# A helical minibinder against a DUF4145 domain-containing protein

A tryptophan, the only one in the target sequence, marks the helical surface addressed by this 76-residue minibinder. The target was a DUF4145 domain-containing protein from Enterobacteriaceae, possibly a single domain of it.

Target sequence: MDNLDHDLDVYFTIMKKYPDASDDIPGDLPELIYRHYVEYILGASSPSMIVMGCRSTLEAVCKDKTGSDGKLVNLINQMAETGVIPEALKQWAHTIRIFGNDAVHDSSKFFSHEEAMEIKNITRQLLEFIYSFPVRIERMRQSKK

Starting binder: MTEEEKQKIIEEIVEELVEELVEEEAIPSFSDIFGFPKNSKNGVSDFIAQLSSDEFQSFLNDVVDRFAERLEEESQ

Predicted structure:
């Protein structure tokens, strides 16, 4: 037995054991984003790990949508400027960035379960706006032809 | 329709839906939970952030429906 097969078995066991713990997985996610969400958010074992996973997922989203490397604060602003996210939701993305940075760099910060779940909820909503919403719009436009 | 026009219409619809829904519930805001200042710019995001998964799906569908209505009005 090699370690890759064991790691995949743990991964699928977590998915099977907690399919409803996520309150749904956003539809239409690219493979990399889906793996971040499942592995680093749904699979996280602590509130701090959930928050860190949300930031990691957001970073992957920003790279996917902007095609750019750079500081996360700038990539989030670019997504709002180019219409990837509505301006009203930019604060969510910055909340994820800030609290994810605290989770990595502030050893005295302990997130409550409730705080982590709120960050997870806005991460899920953001993914749905970014990836699922455009698909719903396109389906609606095609059905009107 | 340009992407800028589409973005602006969608942002208007989101704001309209939130304004219609906000009067129905008094629940703790996302800003209160995380200690952010309350202002008009945070009100929309605060409301949306507190929706359950099912409520958010319904909200997205409502945005799509209103966008479709705007497109039909322009084609008449």
């Amino acid at each position: 037995m090699d370690n890759l097969d064991h790691d995949l078995d743990v991964y699928f066991t977590i998915m099977k054991k907690y399919p409803d713990a996520s309150d749904d997985i956003p539809g239409d996610l690219p493979e990399l984003i889906y793996r971040h969400y499942v592995e680093y958010i749904l699979g996280a074992s602590s509130p701090s790990m959930i928050v860190m996973g949300c930031r990691s997922t957001l970073e992957a989203v920003c790279k996917d949508k902007t095609g750019s490397d750079g500081k996360l604060v700038n990539l989030i602003n670019q997504m709002a400027e180019t219409g990837v996210i509505p301006e009203a939701l930019k604060q969510w993305a910055h909340t994820i960035r800030i609290f994810g940075n605290d989770a990595v760099h502030d050893s005295s910060k302990f997130f409550s379960h409730e705080e982590a779940m709120e960050i997870k909820n806005i991460t899920r909503q953001l993914l749905e706006f970014i990836y699922s919403f455009p698909v719903r719009i396109e389906r609606m436009r095609q059905s009107k032809k | 329709m340009t992407e800028e026009e589409k973005q602006k219409i969608i942002e208007e619809i989101v704001e309209e839906l939130v304004e219609e829904l906000v009067e129905e519930e008094a629940i703790p805001s996302f800003s209160d939970i995380f200690g952010f200042p309350k202002n008009s710019k945070n009100g929309v995001s605060d409301f949306i952030a507190q929706l359950s998964s099912d409520e958010f799906q319904s909200f997205l569908n409502d945005v799509v429906d209103r966008f479709a209505e705007r497109l039909e009005e322009e084609s008449q």

All structures and effects on binding were computed, with each outcome judged from a predicted interface and none measured.

The starting binder engaged the target through helix 4. Its Phe56 lay against target Trp92 and Phe129, while Leu60, Val63 and Val64 gathered around target Phe133. Further along, binder Phe67, Ala68 and Leu71 met target Met140, and Glu72 formed a salt bridge with target Lys144. Each trial was built on and compared with the best design so far, termed the incumbent.

## Helix 4 and the surface around target Phe133

Trial 1 combined G35K, I48V and N61V, and predicted affinity fell. Binder Gly35 in helix 2 and Ile48 in helix 3 had no consistent target partner, and Asn61 in helix 4 only grazed target Arg136. The variant could not be placed reliably, and these sparse contacts did not explain the loss.

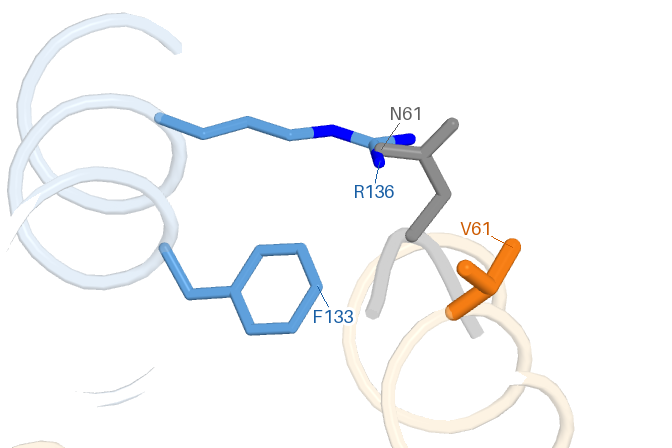
N61V near target Phe133 and Arg136, with the old side chain in gray, the new one in orange and target residues in blue. Only one of the repeated predictions is pictured each time, with dashes for its possible hydrogen bonds; only those that persist from model to model count as bonds in the text.

In trial 2, A49I, F56T, V63I and V64D were together predicted to be harmful. Binder Ala49 had made no stable contact, but the other positions belonged to the hydrophobic face of helix 4. No dependable pose emerged. Threonine probably could not replace the Phe56 ring against target Trp92 and Phe129, and aspartate at position 64 would have put a charge beside nonpolar target Phe133 and Met140. The starting design remained the incumbent.

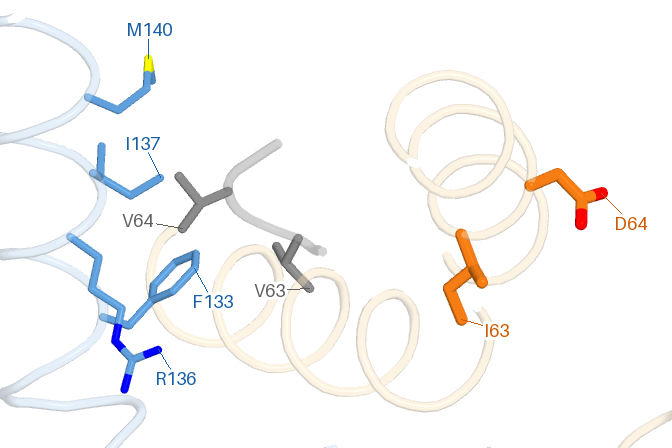
V64D and V63I, overlaid on the earlier pose, with target Phe133, Arg136, Ile137 and Met140.

Trial 3 introduced Q7M, E15F, V64A and S75E, and the modelled interface improved. The binder shifted and brought helix 1 into contact. Where Gln7 had lacked a partner, Met7 rested on target Gly83, Ile85 and Pro86, a loop suited to a flexible nonpolar side chain, and binder Glu11 hydrogen-bonded to the backbone of target Ala88. Binder Ala64 kept target Phe133 and Arg136 but exchanged Met140 for Ile137. Glu75 gained a salt bridge to target Arg141, whereas position 15 stayed unengaged.

Binder Phe30 also reached target Trp92, while Phe67 and Leu71 left target Met140 and the Glu72 salt bridge broke. All four substitutions were carried forward, although none could be credited individually.

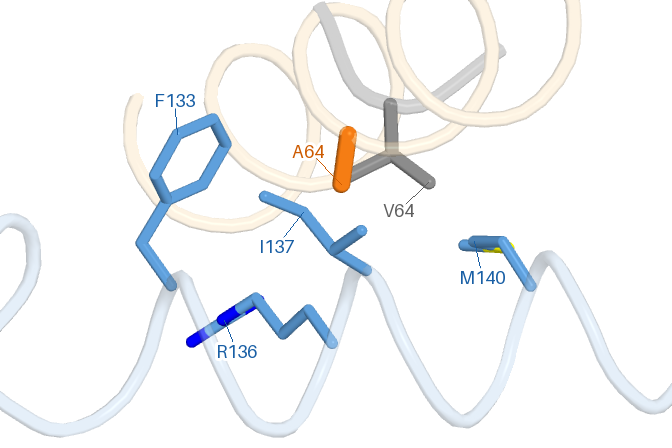
V64A among target Phe133, Arg136, Ile137 and Met140.

## The target's Gly83–Pro86 loop and neighbouring helices

With M7Q, F15D, K41L and L60I in trial 4, predicted affinity fell sharply. Binder Leu60 had sat among target Glu128, Phe129, Phe133 and Arg136, whereas Phe15 and the loop residue Lys41 had little or no contact. The variant's placement was uncertain. Isoleucine branches closer to the backbone than leucine and may have fitted poorly, while polar glutamine may have weakened the hold of position 7 on the target loop.

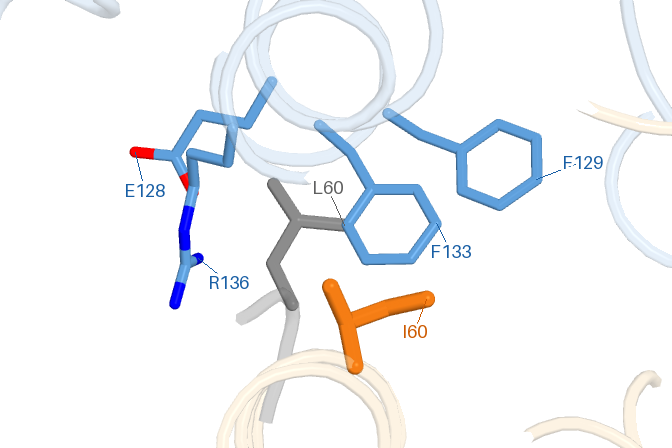
L60I beside target Glu128, Phe129, Phe133 and Arg136.

Trial 5 tested I33D, S45A and A64I, and the modelled interface deteriorated severely. Binder Ile33 in helix 2 had lain against target Glu114, Glu115 and Glu118, which would be expected to repel an aspartate. Binder Ser45 in helix 3 had touched target Trp92, and Ala64 occupied a site that isoleucine might overfill. Without a reliable pose, these effects could not be separated.

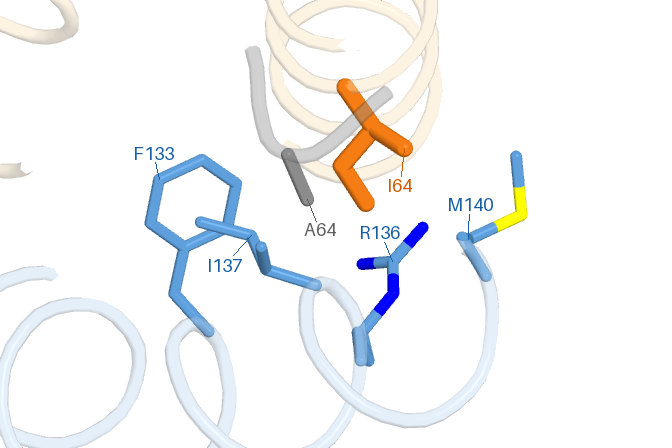
A64I with target Phe133, Arg136, Ile137 and Met140.

The reversions M7Q and E75S in trial 6 were predicted to be harmful. They removed the methionine that had covered the target loop and the glutamate that had paired with target Arg141, leaving no well-defined binding mode. Because binder Phe15 and Ala64 were still present, the result suggested that Met7, Glu75 or both contributed to the earlier gain.

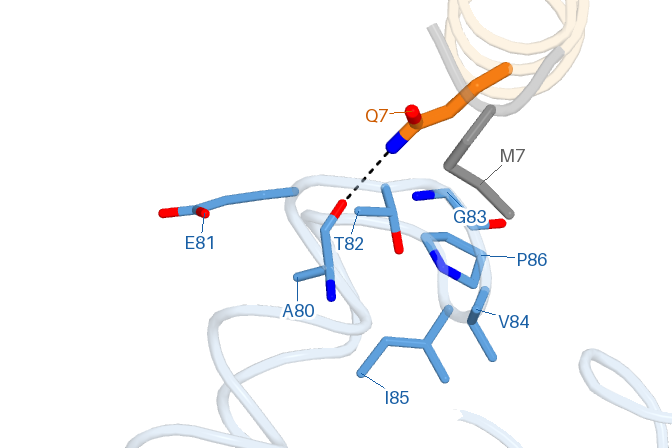
M7Q beside the target segment from Ala80 to Pro86.

Trial 7 paired M7F with S29L, producing a large fall in predicted affinity. Ser29, in a binder loop, had no lasting target contact. A rigid phenylalanine may have followed target Gly83, Ile85 and Pro86 less well than methionine, although the pose was too uncertain to confirm this. The trial 3 design remained the incumbent.

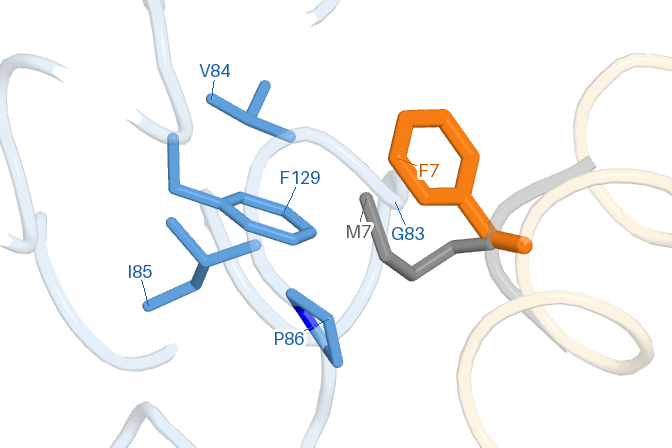
M7F near target Gly83, Ile85, Pro86 and Phe129.

## Target Trp92, Glu128 and the adjoining hydrophobic surface

Trial 8 made the substitutions E4K, I48L and Q57K, and predicted affinity rose. In helix 4, Gln57 had hydrogen-bonded to target Glu128 and Arg136, whereas Lys57 lay against Glu128. In helix 1, Lys4 brushed target Glu81 and Thr82, as glutamate had, and also Gly83. Both lysines thus put positive charge near acidic residues, a plausible benefit. Binder Leu48 preserved isoleucine's contact with target Trp92 and its backbone hydrogen bond to target Gln125.

Elsewhere, binder Met7 reached target Phe129, Phe15 met target Ala88, and the Leu51 backbone bonded to target Gln125. Some packing was lost, including that of binder Phe56 on target Phe129. This variant became the incumbent.

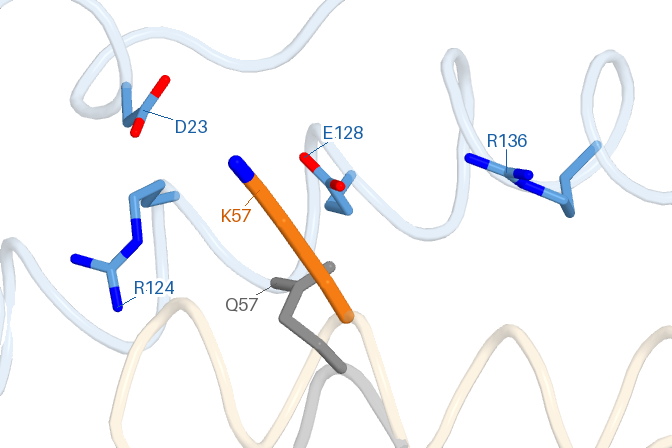
Q57K with target Asp23, Arg124, Glu128 and Arg136.

In trial 9, I10Y, A64L and L71Y were predicted to be very harmful. Binder Ile10 and Ala64 had both contacted target Phe133, with Ala64 also meeting Ile137 and Met140, and binder Leu71 had rested on target Arg141. Every substitution enlarged a residue already in contact, so crowding was a reasonable explanation for the absence of a convincing pose.

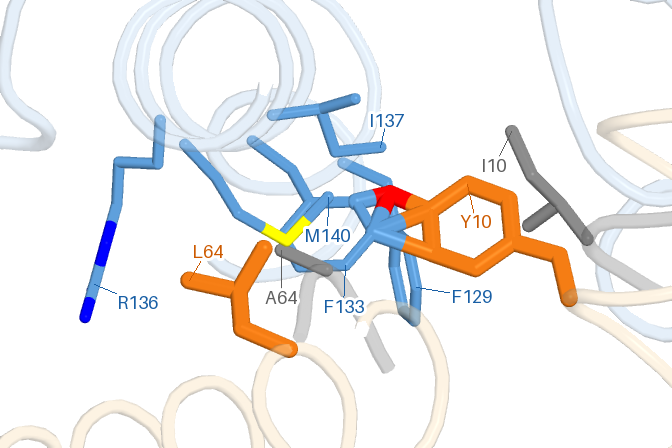
A64L and I10Y near target Phe129, Phe133, Ile137 and Met140.

S45G and L60I followed in trial 10, and the modelled interface deteriorated markedly. Binder Ser45 had engaged target Trp92 through packing and a backbone hydrogen bond. Glycine could in principle keep that bond but may have loosened helix 3. Leu60 had contacted target Glu128, Phe129 and Phe133, and its replacement again accompanied an unresolved pose, suggesting that leucine's shape mattered, though L60I was not tested alone.

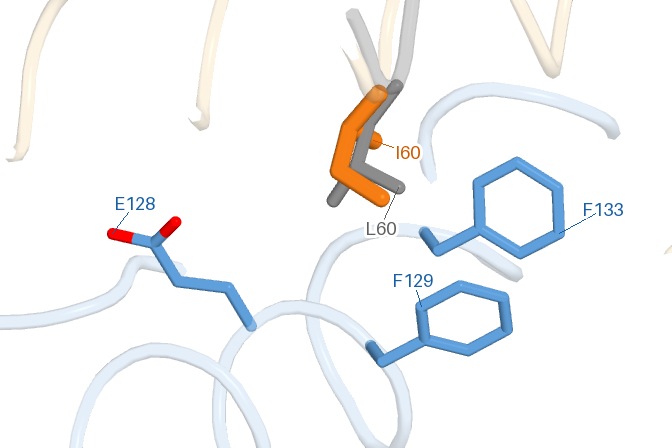
L60I against target Glu128, Phe129 and Phe133.

## Binder helices 1 and 4 at the ends of the site

Trial 11 combined E11F, F34K, A64Y and E69D, and predicted affinity dropped steeply. Phenylalanine could not reproduce the hydrogen bonds from binder Glu11 to the backbone of target Glu87 and Ala88, and tyrosine was probably too large for the Ala64 site. Binder Phe34 in helix 2 had covered a patch including target Thr95, Phe99 and Ile119, while Glu69 had only skimmed target Lys144. No trustworthy pose was available to distinguish these effects.

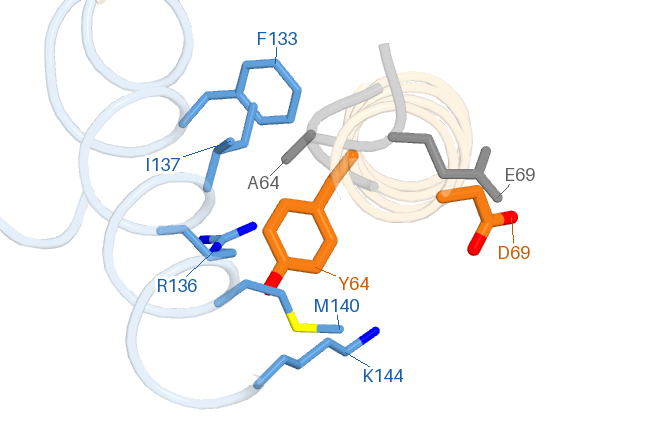
A64Y and E69D with target Phe133, Ile137, Met140 and Lys144.

Under M7Q, S45N, A64V and E75S in trial 12, the modelled interface deteriorated. Binder Gln7 hydrogen-bonded to the backbone of target Ala80 and kept Gly83, but lost methionine's packing on Ile85, Pro86 and Phe129. Ser75 gave up the salt bridge to target Arg141. Binder Asn45 hydrogen-bonded to target Trp92 and the Ala88 backbone, Val64 added contact with target Arg136, and Glu72 again paired with target Lys144. The new interactions apparently did not make up for those lost.

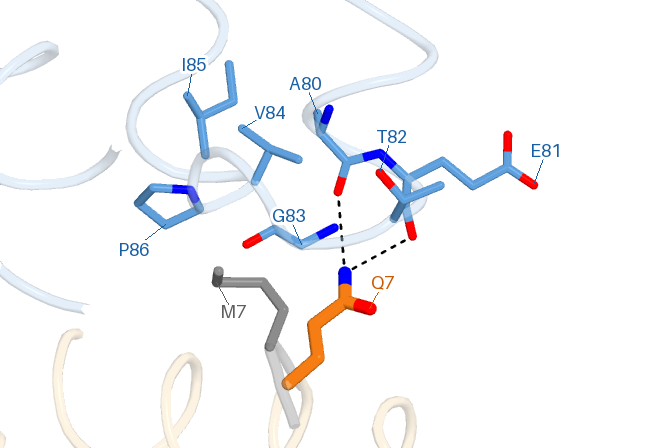
M7Q alongside target Ala80, Gly83, Ile85 and Pro86.

Trial 13 comprised M7Q, F36Q, L48I and S52T, a set predicted to be strongly harmful. The glutamines replaced nonpolar binder side chains, Met7 on the target loop and Phe129, and the loop residue Phe36 on target Gln91 and Thr95. The changes at binder Leu48, beside target Trp92, and Ser52, marginally near target Arg124, were more conservative. Lost hydrophobic packing was a plausible cause, but the variant could not be positioned with confidence.

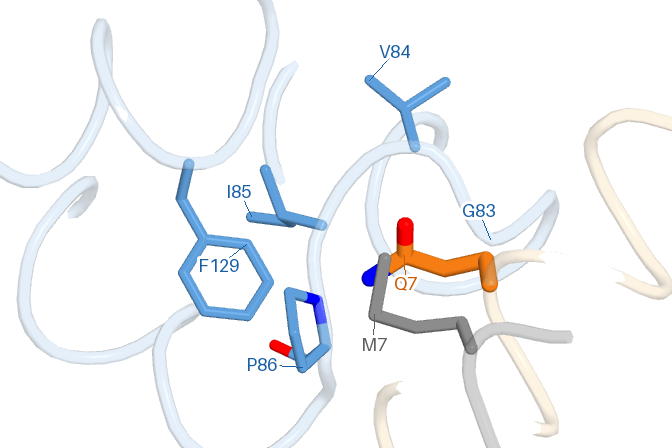
M7Q near target Gly83, Ile85, Pro86 and Phe129.

With E3R, M7I, F56Y and K57E in trial 14, predicted affinity fell far below the incumbent's. The pose was again ambiguous. Binder Glu57 would have faced target Glu128 with a like charge, and isoleucine at position 7 lacked methionine's reach. Tyrosine added a hydroxyl where Phe56 had met target Gln125 and Glu128, while Glu3 had made only glancing contact with target Thr82 and Gly83. The trial 8 design was retained.

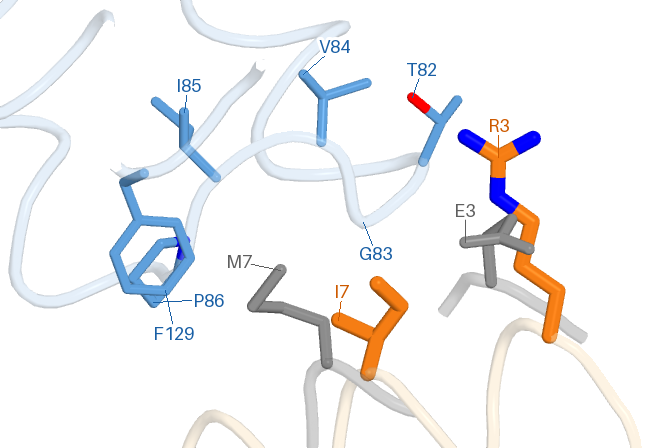
M7I and E3R, overlaid on the earlier pose, with target Thr82 to Pro86 and Phe129.

## Binder helices 2 and 3 and their surroundings

Trial 15 introduced V14I and F34V, and the modelled interface improved greatly. In helix 1, Ile14 lightly touched target Pro86 and Phe129, where valine had no regular partner. In helix 2, Val34 lost all of phenylalanine's contacts with target Thr95, Phe99, Glu115, Glu118 and Ile119. Binder Ile10 gained target Phe129 and Phe56 regained target Trp92, while Phe30 left that tryptophan and Glu11 released target Glu87.

The contacts did not readily explain so large a gain, although the binder may have settled better on the target's aromatic residues. Both substitutions were carried forward.

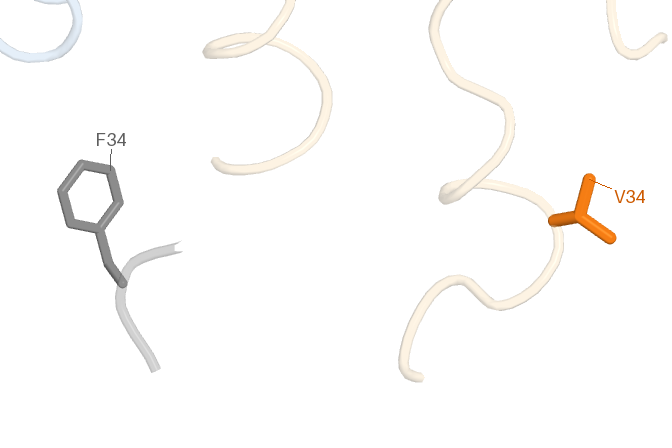
F34V, with the old binder overlaid on the new pose and no target residue close enough to be drawn.

In trial 16, A26I, S45A and D65E were predicted to be harmless, with no clear gain either. Binder position 26, in a loop, stayed out of contact. Ala45 lost serine's hydrogen bond to target Gln91 but kept the packing and backbone bond with Trp92. In helix 4, Glu65 merely grazed target Met140, whereas aspartate had formed a salt bridge with target Lys144. These polar side-chain contacts therefore seemed dispensable in this combination. The incumbent was unchanged.

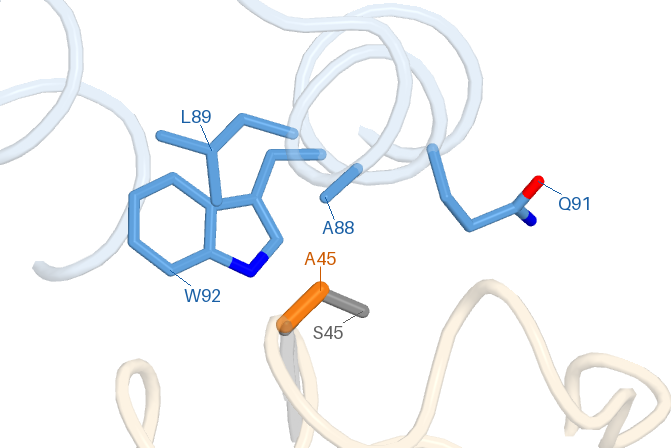
S45A beside target Ala88, Leu89, Gln91 and Trp92.

## The start of binder helix 1 and the middle of helix 4

Trial 17 tested K4W, N61W and A64F, and predicted affinity fell heavily. Binder Lys4 had hydrogen-bonded to the backbone of target Ala80, and Asn61 to target Arg136. The tryptophans probably disrupted those bonds, while phenylalanine demanded far more room than alanine among target Phe133, Arg136, Ile137 and Met140. No credible bound arrangement was found.

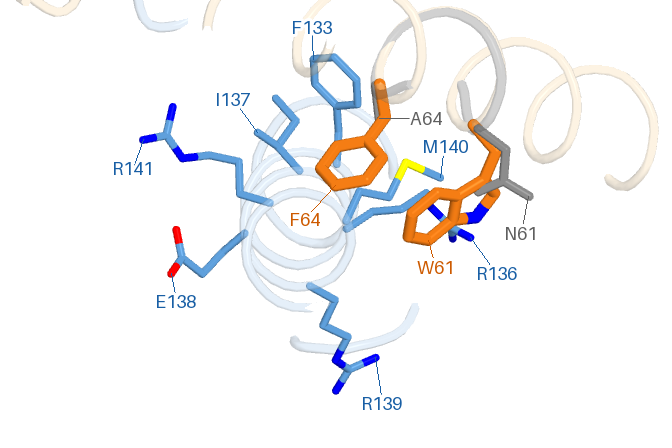
A64F and N61W, overlaid on the earlier pose, with target Phe133 and Arg136 to Arg141.

The reversions K4E, M7Q, K57Q and A64V made up trial 18, in which the modelled interface deteriorated substantially. Binder Glu4 lost the bond to target Ala80, and Gln7 retained only target Gly83. Gln57 hydrogen-bonded to target Glu128 and Arg136, replacing lysine's salt bridge to Glu128 and its bond to the backbone of target Asp23. Val64 kept alanine's partners except target Arg136.

The pose shifted, separating binder Ile10 from target Phe129, Leu60 from target Phe133 and Asp65 from target Lys144. Gains by binder Glu11 and Ile14 at target Glu87 and Pro86 apparently did not compensate.

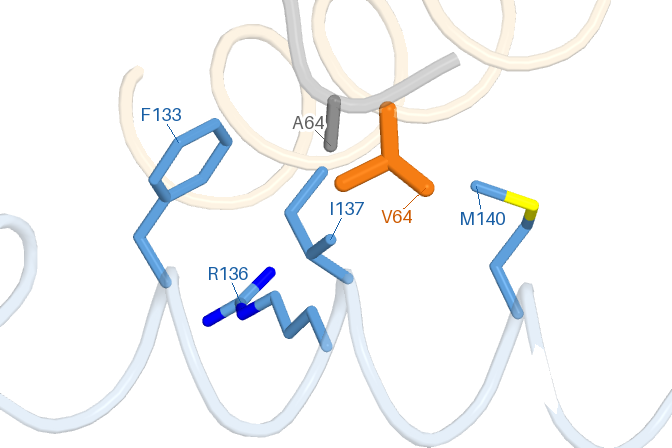
A64V among target Phe133, Arg136, Ile137 and Met140.

## The whole interface

The best design was that of trial 15, which had a confidently modelled interface and much higher predicted affinity than the start. It carried E4K, Q7M, V14I, E15F, F34V, I48L, Q57K, V64A and S75E.

Final binder: MTEKEKMKIIEEIIFELVEELVEEEAIPSFSDIVGFPKNSKNGVSDFLAQLSSDEFKSFLNDVADRFAERLEEEEQ

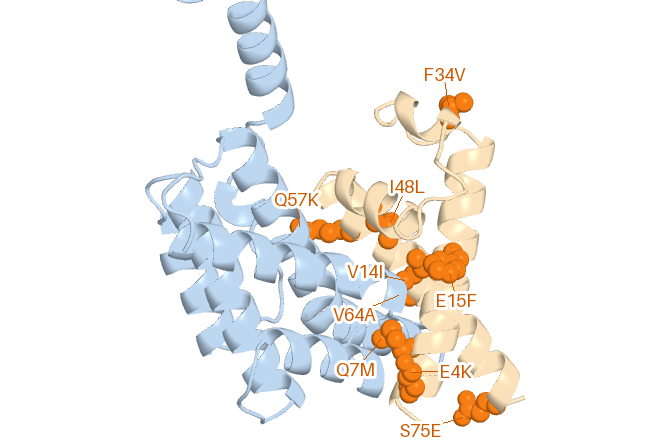
The final complex, with the target in pale blue, the binder in pale orange and side chains that differ from the start as orange spheres.

The predictions favored closely fitted nonpolar coverage of target Trp92, Phe129 and Phe133. Binder Ser45, Leu48, Ala49 and Phe56 surrounded the tryptophan, while Ile10, Leu60 and Val63 covered the phenylalanine surface. Flexible methionine at binder position 7 linked this surface to the target's Gly83–Pro86 loop, and small alanine at position 64 suited the close approach to target Phe133, Ile137 and Met140. Binder Phe67, Ala68 and Leu71 extended the packing along that target helix.

At the edges, the favored design placed binder Lys57 against target Glu128, with Lys4 and Glu11 hydrogen-bonding to target backbone. Other contacts appeared optional: the best design lacked both the Phe34 packing and the Glu75 salt bridge.

The predictions disfavored variants with anything larger than alanine at binder position 64, with glutamine, isoleucine or phenylalanine at 7, with isoleucine at 60, or with acidic residues facing target glutamates. Because every trial changed several residues, these preferences remained inferences from combined substitutions.